# Reshaping a minibinder against a fatty-acid binding protein

The target, a cytosolic fatty-acid binding domain protein from Neoheterodontei: MSLEGFDESLAGKWLLVKNEGFDEYLAAMGVGYIKRKLALSFNTTMEMIKINDNQVRIITKSAKNMDTTITIDNEVDEVDPFDNKIRVKVTWDSTLKKMRTESFPAEGSNAKHSVVERYILPDGQLLMEVTLPNDNLVCKRYFQRQDS

The starting minibinder, 76 residues long: HILTLKEIRARAEKLFADFEREVPKVSAADLPAFSEYFRQRAIGILDDLAKHDPDDPTAQQILQILIDLVKKIQAQ

Modelled complex:
């Protein structure tokens, strides 16, 4: 599937303005108390760029910076922000304008099964909803579009 | 070698004081690199702090120094 409608919805620069359950998410991922408290103090920005019909570059700046180019509909090996090996697949729903990232632990990895969905809310904010299915845990992160 | 909380506190206090002394002297063009240097130094101190008991009152004080520093860096 192609990235139809991505530029009109998710593309651009985004500033994190609200978290729900993020401390609990970090704890579930094995991050200790001291690191969690400092991590929560960092501003977070996310920039998403359509490179071509099948590729998105995602640049996250926070306590740990990430810059990743993703090919949709392609299952690949990656390393998550916690240095665990994962297999990941990103899909784009052009009807719902929703990007879905599903990750499974790579063989022998301590990573968790996770699902991240990104889509625009009625008020124009971007919701990044992180689910850990095996931990019965949902984390919601809300971003406001930044003016260039 | 694991640093003591006293040593970690001294490093955090020095980093904070260095930031406050130097940031007024930094041009707009140099500010991003200046801020990144202090950000990385704060993260390094955090890694040492994380090896200690999080309930220790001194560890909590050091954590607050680092939090305040990060907020000041980001307010630039």
């Amino acid at each position: 599937m192609s990235l139809e409608g991505f530029d009109e919805s998710l593309a651009g620069k985004w500033l994190l303005v609200k978290n729900e359950g993020f401390d609990e998410y970090l704890a579930a991922m094995g991050v200790g108390y001291i690191k969690r408290k400092l991590a929560l103090s960092f501003n977070t920005t996310m920039e998403m760029i359509k490179i071509n019909d099948n590729q998105v570059r995602i640049i996250t700046k926070s306590a740990k910076n990430m810059d990743t180019t993703i090919t949709i509909d392609n299952e690949v090996d990656e390393v998550d922000p916690f240095d665990n090996k994962i297999r990941v697949k990103v899909t784009w729903d052009s009807t719902l304008k929703k990007m879905r990232t599903e990750s499974f632990p790579a063989e022998g990895s301590n990573a968790k099964h996770s699902v991240v969905e990104r889509y625009i809310l009625p008020d124009g904010q971007l919701l990044m909803e992180v689910t850990l299915p095996n931990d019965n845990l949902v984390c919601k992160r809300y971003f406001q579009r930044q003016d260039s | 070698h694991i640093l003591t909380l006293k040593e970690i506190r001294a490093r955090a206090e020095k980093l904070f004081a260095d930031f406050e002394r130097e940031v007024p002297k930094v041009s707009a063009a140099d500010l991003p690199a200046f801020s990144e240097y202090f950000r990385q130094r704060a993260i390094g101190i955090l890694d040492d702090l994380a090896k200690h008991d999080p309930d220790d009152p001194t560890a909590q004080q050091i954590l607050q120094i680092l939090i305040d520093l990060v907020k000041k860096i980001q307010a630039q």

The site is a helical stretch of the target, from Tyr33 to Ser41, together with loop residues Phe42 and Asn43 and a nearby patch around Ala63 and Asn65. The binder faces it with helices 2 and 3 and the loop between them. Each round makes one substitution in the current lead, the best design so far. All structures here are models, and the effects on binding are estimates that no experiment has tested.

## Around the target's Leu38 and Phe42

Round 1 tries Leu66→Tyr in binder helix 3, where the leucine only grazes the target's Leu38. Relative to the starting design, predicted affinity drops sharply, and the substitution is discarded. The model finds no reliable way to dock this variant. A rigid, polar-tipped ring may not fit the space that leucine occupies.

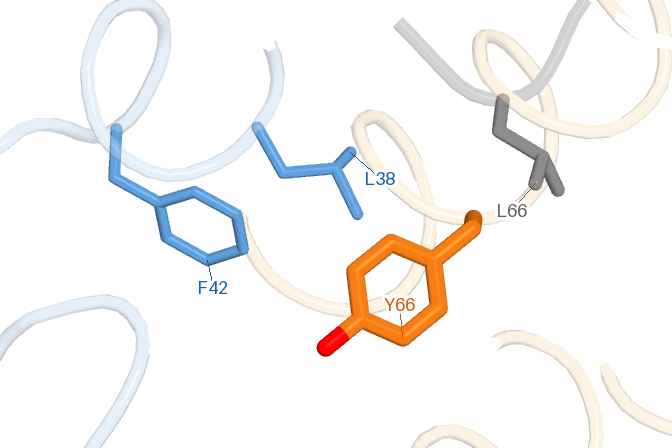
Leu66→Tyr near the target's Leu38 and Phe42, with the old side chain in gray, the new one in orange and target residues in blue. Only one of the repeated predictions is pictured each time, with dashes for its possible hydrogen bonds; the description keeps to bonds found in a majority of the models.

Next comes Ala42→Thr in helix 2, where the alanine has no consistent contact with the target. For predicted binding this is beneficial, and the variant becomes the current lead. Threonine just reaches the target's Leu38, and the binder's Val70 now packs against that leucine too. The extra bulk probably helps enclose a hydrophobic side chain.

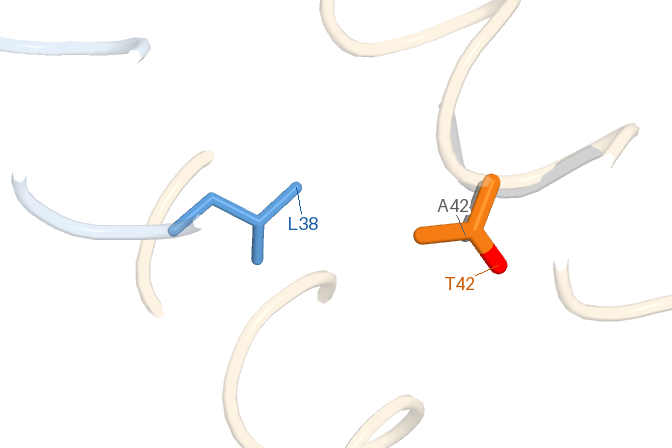
Ala42→Thr beside the target's Leu38.

Round 3 is Gln74→Asn in helix 3. The glutamine hydrogen-bonds to the target backbone at Ser41 and Asn43 and rests against Phe42 and Asn43. The variant is predicted to underperform the current lead. Asparagine keeps the Ser41 bond and touches Asn43, but loses the other bond and the Phe42 contact. Elsewhere, binder Arg39 gains a hydrogen bond to target Asn65, and binder Leu66 replaces Ile67 against target Leu38. An amide one carbon shorter seems unable to span this loop.

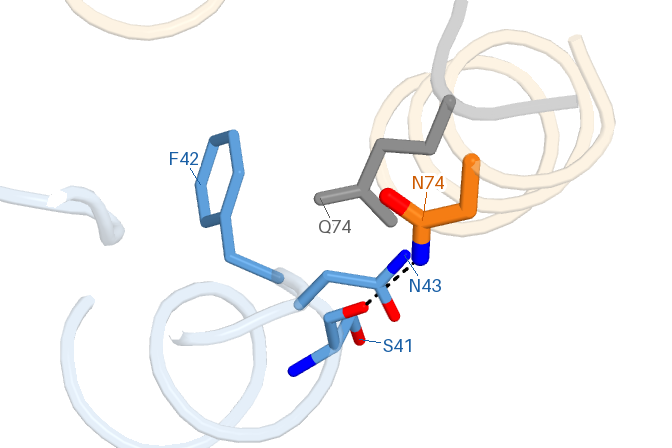
Gln74→Asn beside the target's Ser41, Phe42 and Asn43.

## Across the two contact helices

Consider Gln60→Tyr, at a helix 3 position that brushes the target's Tyr33. Modeled affinity falls far below that of the current lead. The tyrosine makes no lasting contact with the target, and losing so faint a touch does not explain so large a drop.

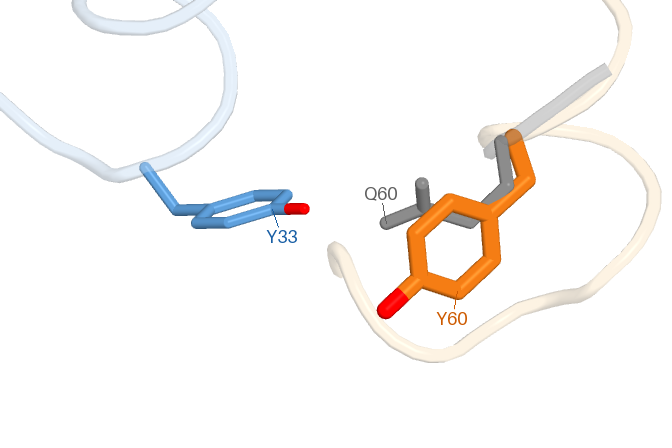
Gln60→Tyr near the target's Tyr33.

Round 5 makes Arg39→Tyr in helix 2. The arginine lies against the target's Phe42 and hydrogen-bonds to its backbone at Ser62 and Ala63. The computed effect on binding is strongly detrimental. No trustworthy pose emerges, so there are no new contacts to read. Perhaps a stiff ring cannot settle where the flexible arginine does.

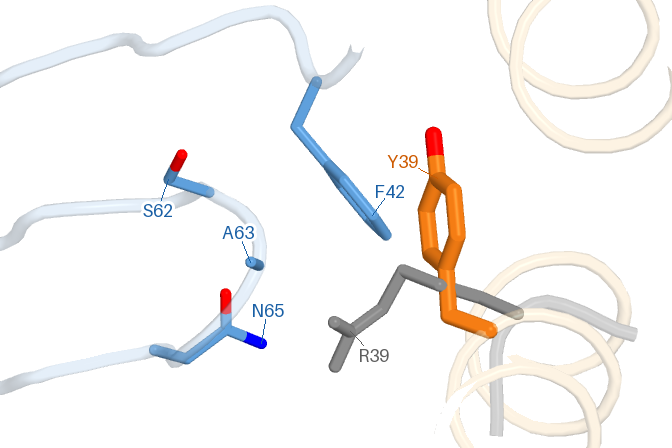
Arg39→Tyr near the target's Phe42, Ser62, Ala63 and Asn65.

Ile67→Lys replaces a helix 3 residue that packs against the target's Leu38. This binder is expected to fall well short of the current lead. Lysine lies against the target's Lys37 instead, while binder Arg39 and Gln74 lose their backbone bonds to target Ser62 and Ser41, respectively. Trading a hydrophobic contact for a positive charge beside another lysine probably unsettles the wider interface.

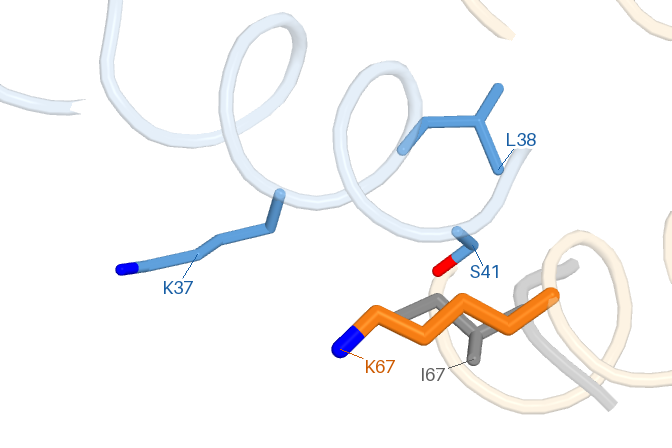
Ile67→Lys among the target's Lys37, Leu38 and Ser41.

Round 7 takes up Asp47→Asn, in helix 2, where the aspartate forms a salt bridge with the target's Lys35. Predicted affinity is neither raised nor lowered to any real degree, and the lead keeps its aspartate. The neutral amide hardly reaches the lysine. The bridge apparently contributes little, as is common for charge pairs exposed to water.

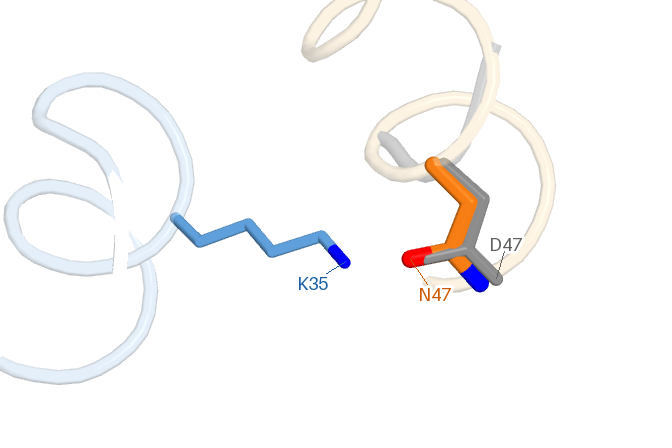
Asp47→Asn opposite the target's Lys35.

With Arg39→Leu we return to the arginine that touches the target's Phe42 and bonds to its Ser62 and Ala63 backbone. The substitution is predicted to help binding, and it joins Thr42 in the current lead. Leucine keeps the Phe42 contact and gives up the hydrogen bonds. Those bonds may not repay the cost of partly burying a charge. A compact aliphatic group seems to suit this spot better than either arginine or tyrosine.

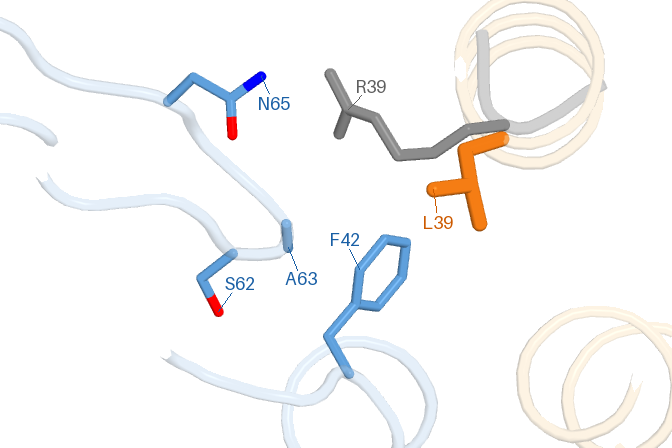
Arg39→Leu near the target's Phe42, Ser62, Ala63 and Asn65.

## Facing the target's Ile34 and Lys35

Round 9 is Ala50→Asp, at a helix 2 position that sits against the target's Lys35. In the model, this binder roughly matches the current lead and does not replace it. Aspartate keeps the contact and adds a salt bridge to the lysine. As at binder position 47, pairing with this charge appears to earn little.

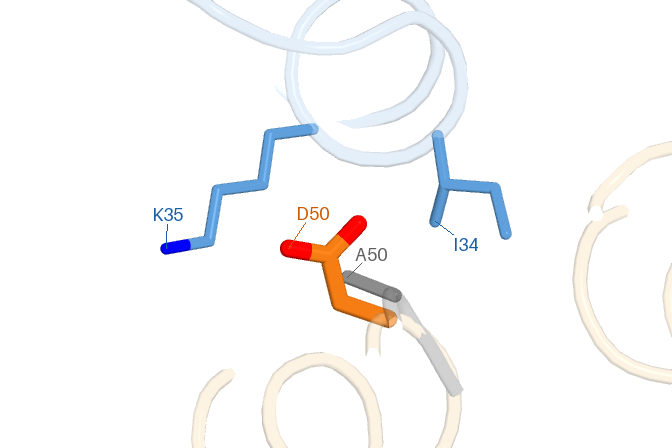
Ala50→Asp beside the target's Ile34 and Lys35.

Now take Leu46→Ala, which shortens a helix 2 residue packed against the target's Ile34, Lys35 and Leu38. Predicted affinity rises substantially, and this becomes the current lead. Alanine only skims those three residues. However, binder Thr42 now packs properly on target Leu38 and binder Ala50 reaches target Ile34, although binder Val70 loses its Leu38 contact. The leucine may have been propping the helices apart, so that removing it lets its neighbors settle against the target.

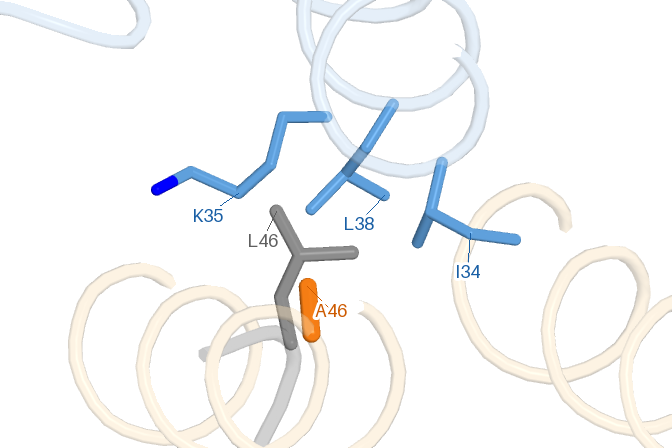
Leu46→Ala facing the target's Ile34, Lys35 and Leu38.

Round 11 tests Ala50→Tyr, with the alanine now touching both Ile34 and Lys35 of the target. For modeled binding the change is detrimental, and alanine stays. Tyrosine holds on to Lys35 but loses Ile34. Its ring is probably too large for the close approach that alanine allows.

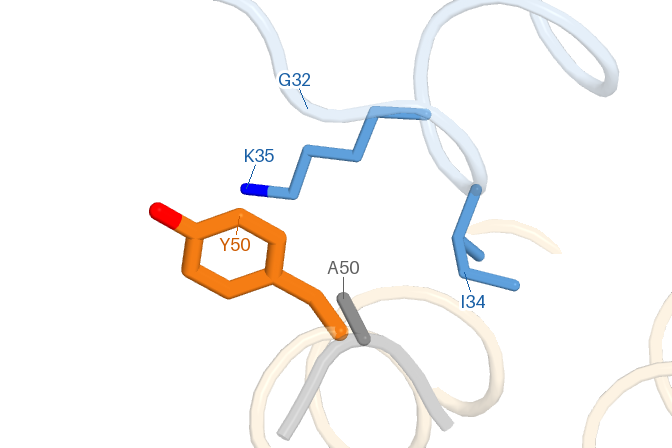
Ala50→Tyr near the target's Gly32, Ile34 and Lys35.

## The edges of the site

Glu36→Arg reverses the charge of a helix 2 residue that hydrogen-bonds to the target's Asn65. The resulting binder is predicted to be about level with the current lead, which is retained. Arginine finds no regular partner on the target, suggesting that this peripheral bond is dispensable.

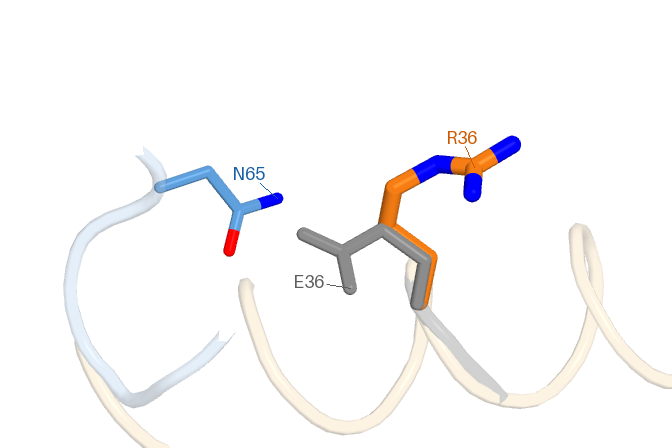
Glu36→Arg near the target's Asn65.

Round 13 revisits the glutamine that brushes the target's Tyr33, this time with Gln60→Phe. Computed affinity is essentially unchanged, and glutamine stays. Like the earlier tyrosine, phenylalanine makes no stable target contact, so ring size alone cannot account for tyrosine's large penalty. The hydroxyl could matter, but the lead has also changed between the two rounds.

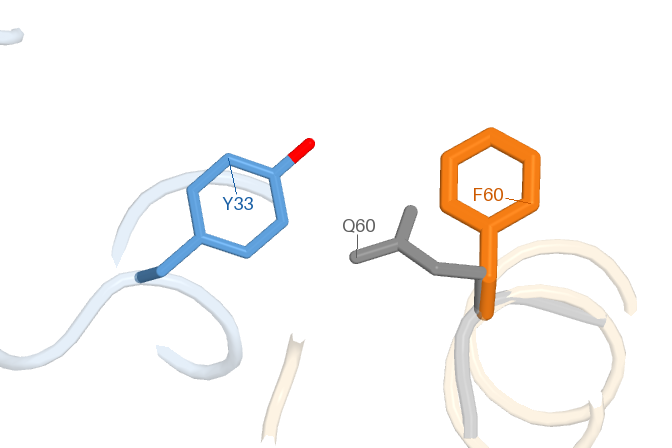
Gln60→Phe near the target's Tyr33.

## Helix 3 beside the target's Leu38

Val70→Leu enlarges a binder residue that packs against the target's Ser41 and Phe42. The expected effect on binding is unfavorable. Leucine keeps both contacts and adds the target's Leu38, but binder Thr42 and Ile67 both lose their hold on that residue. The longer side chain seems to crowd out neighbors that were already well placed.

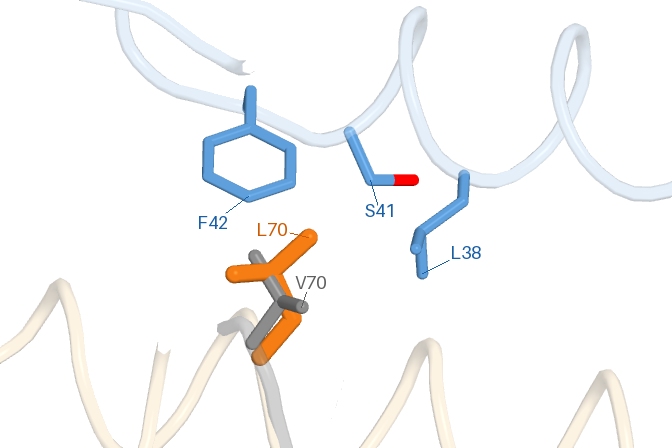
Val70→Leu among the target's Leu38, Ser41 and Phe42.

Round 15 is Leu66→Met, back at the binder leucine that grazes the target's Leu38. The variant is predicted to bind about as well as the current lead and is not adopted. Methionine makes the same light contact, though binder Thr42 slips off target Leu38 and binder Ala50 off target Ile34. A flexible hydrophobic chain of similar size appears to be an adequate stand-in.

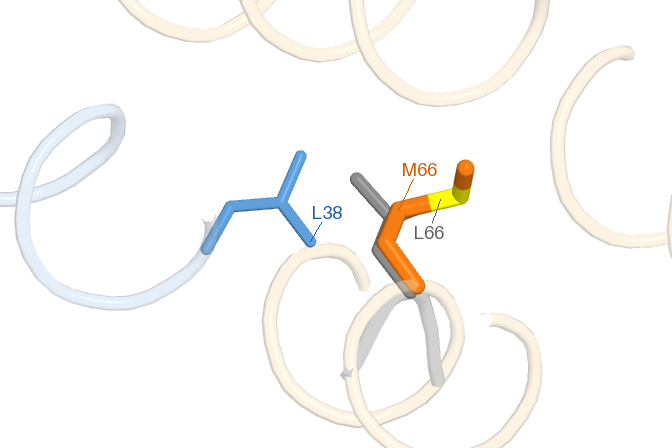
Leu66→Met near the target's Leu38.

Consider Leu66→Ala, which trims away most of that same lightly touching side chain. Relative to the current lead, modeled affinity is greatly lowered. As with tyrosine, the complex has no dependable pose. Since methionine is tolerated, position 66 seems to need a medium-sized hydrophobic residue, perhaps to support the binder's own helix packing.

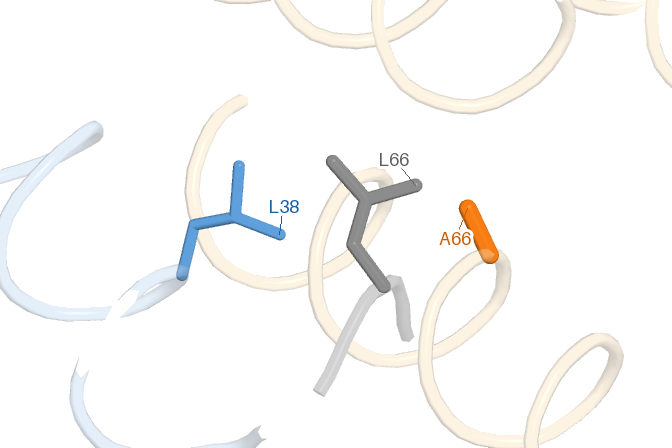
Leu66→Ala near the target's Leu38.

## Along helix 2

Round 17 puts Ala50→Pro at the binder's contact with the target's Ile34 and Lys35. This is predicted to harm binding. Proline retains only a faint touch on Lys35, while binder Thr42 loses target Leu38 and binder Pro54 loses target Tyr33. Lacking a backbone amide hydrogen, proline may distort the end of the helix and shift the following loop.

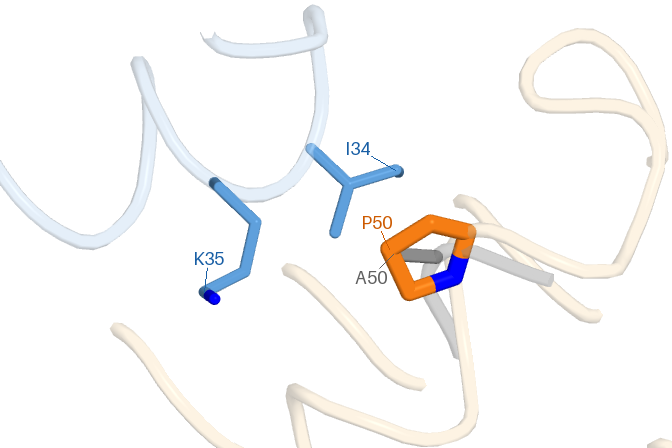
Ala50→Pro beside the target's Ile34 and Lys35.

Next door, Leu49→Trp replaces a binder leucine that rests on the target's Ile34. This design is expected to trail the current lead by a wide margin. Tryptophan still contacts Ile34, but binder Ala50 loses both Ile34 and Lys35, and binder Ile67 loses the target's Lys37. The bulky indole probably wedges the surfaces apart.

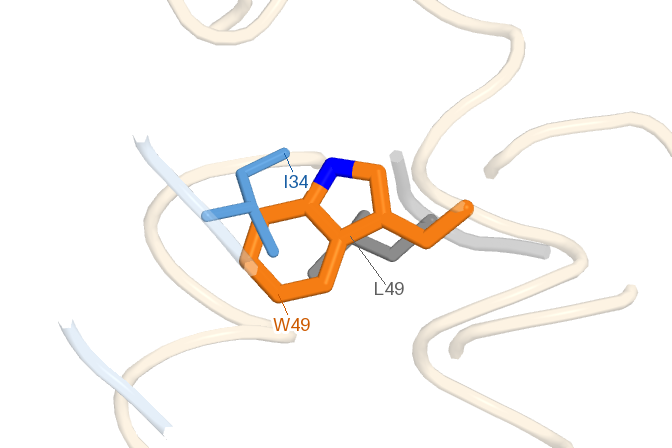
Leu49→Trp against the target's Ile34.

Round 19 makes Ile43→Val, where the binder's isoleucine packs against the target's Phe42 and Ala63. Predicted affinity barely moves, and the lead keeps isoleucine. Valine preserves the Phe42 contact but misses Ala63, and binder Thr42 no longer packs on target Leu38. Covering the phenylalanine may be the more important job at this position.

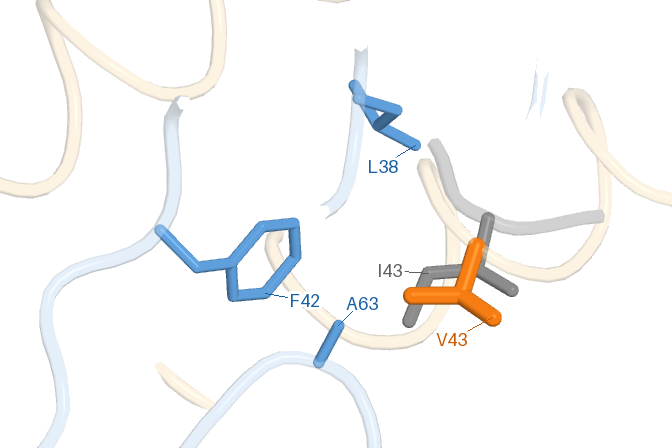
Ile43→Val near the target's Leu38, Phe42 and Ala63.

## What this target wants from a binder

The best design overall carries Ala42→Thr, Arg39→Leu and Leu46→Ala. It is predicted to bind far better than the starting design, with a confidently modeled interface.

Its sequence: HILTLKEIRARAEKLFADFEREVPKVSAADLPAFSEYFLQRTIGIADDLAKHDPDDPTAQQILQILIDLVKKIQAQ

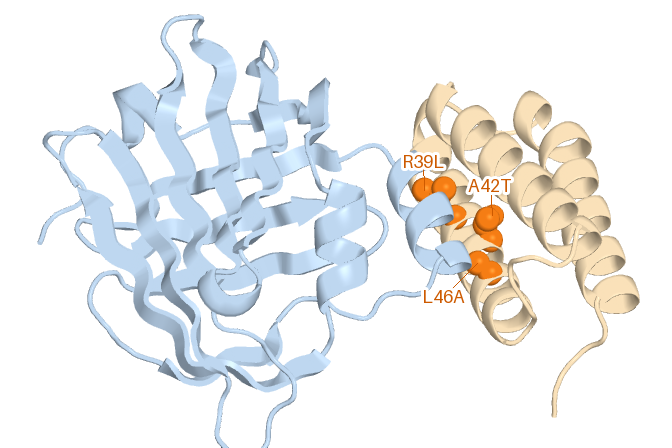
The final complex, with the target in pale blue, the binder in pale orange and the side chains that differ from the start as orange spheres.

The predictions favor a close, mostly hydrophobic fit around the target's Ile34, Leu38 and Phe42. On the binder, aliphatic residues at 39, 43 and 70 cover Phe42, with leucine preferred at 39, isoleucine or valine at 43, and valine at 70. Thr42 and Ile67 meet the target's Leu38, while Leu49, Ala50, Pro54 and Leu63 gather around its Ile34. Binder position 46 does much better with alanine than with leucine, whereas 66 needs something like leucine or methionine despite its slight contact.

Among the polar contacts, the models favor keeping the binder's Gln74, which is long enough to bond to the target backbone at both Ser41 and Asn43. Salt bridges to the target's Lys35 and the hydrogen bond to its Asn65 appear optional.

The predictions argue against tyrosine at binder positions 39, 50, 60 and 66, tryptophan at 49, proline at 50, lysine at 67 and alanine at 66. Above all, they favor side chains sized so that their neighbors can also reach the target.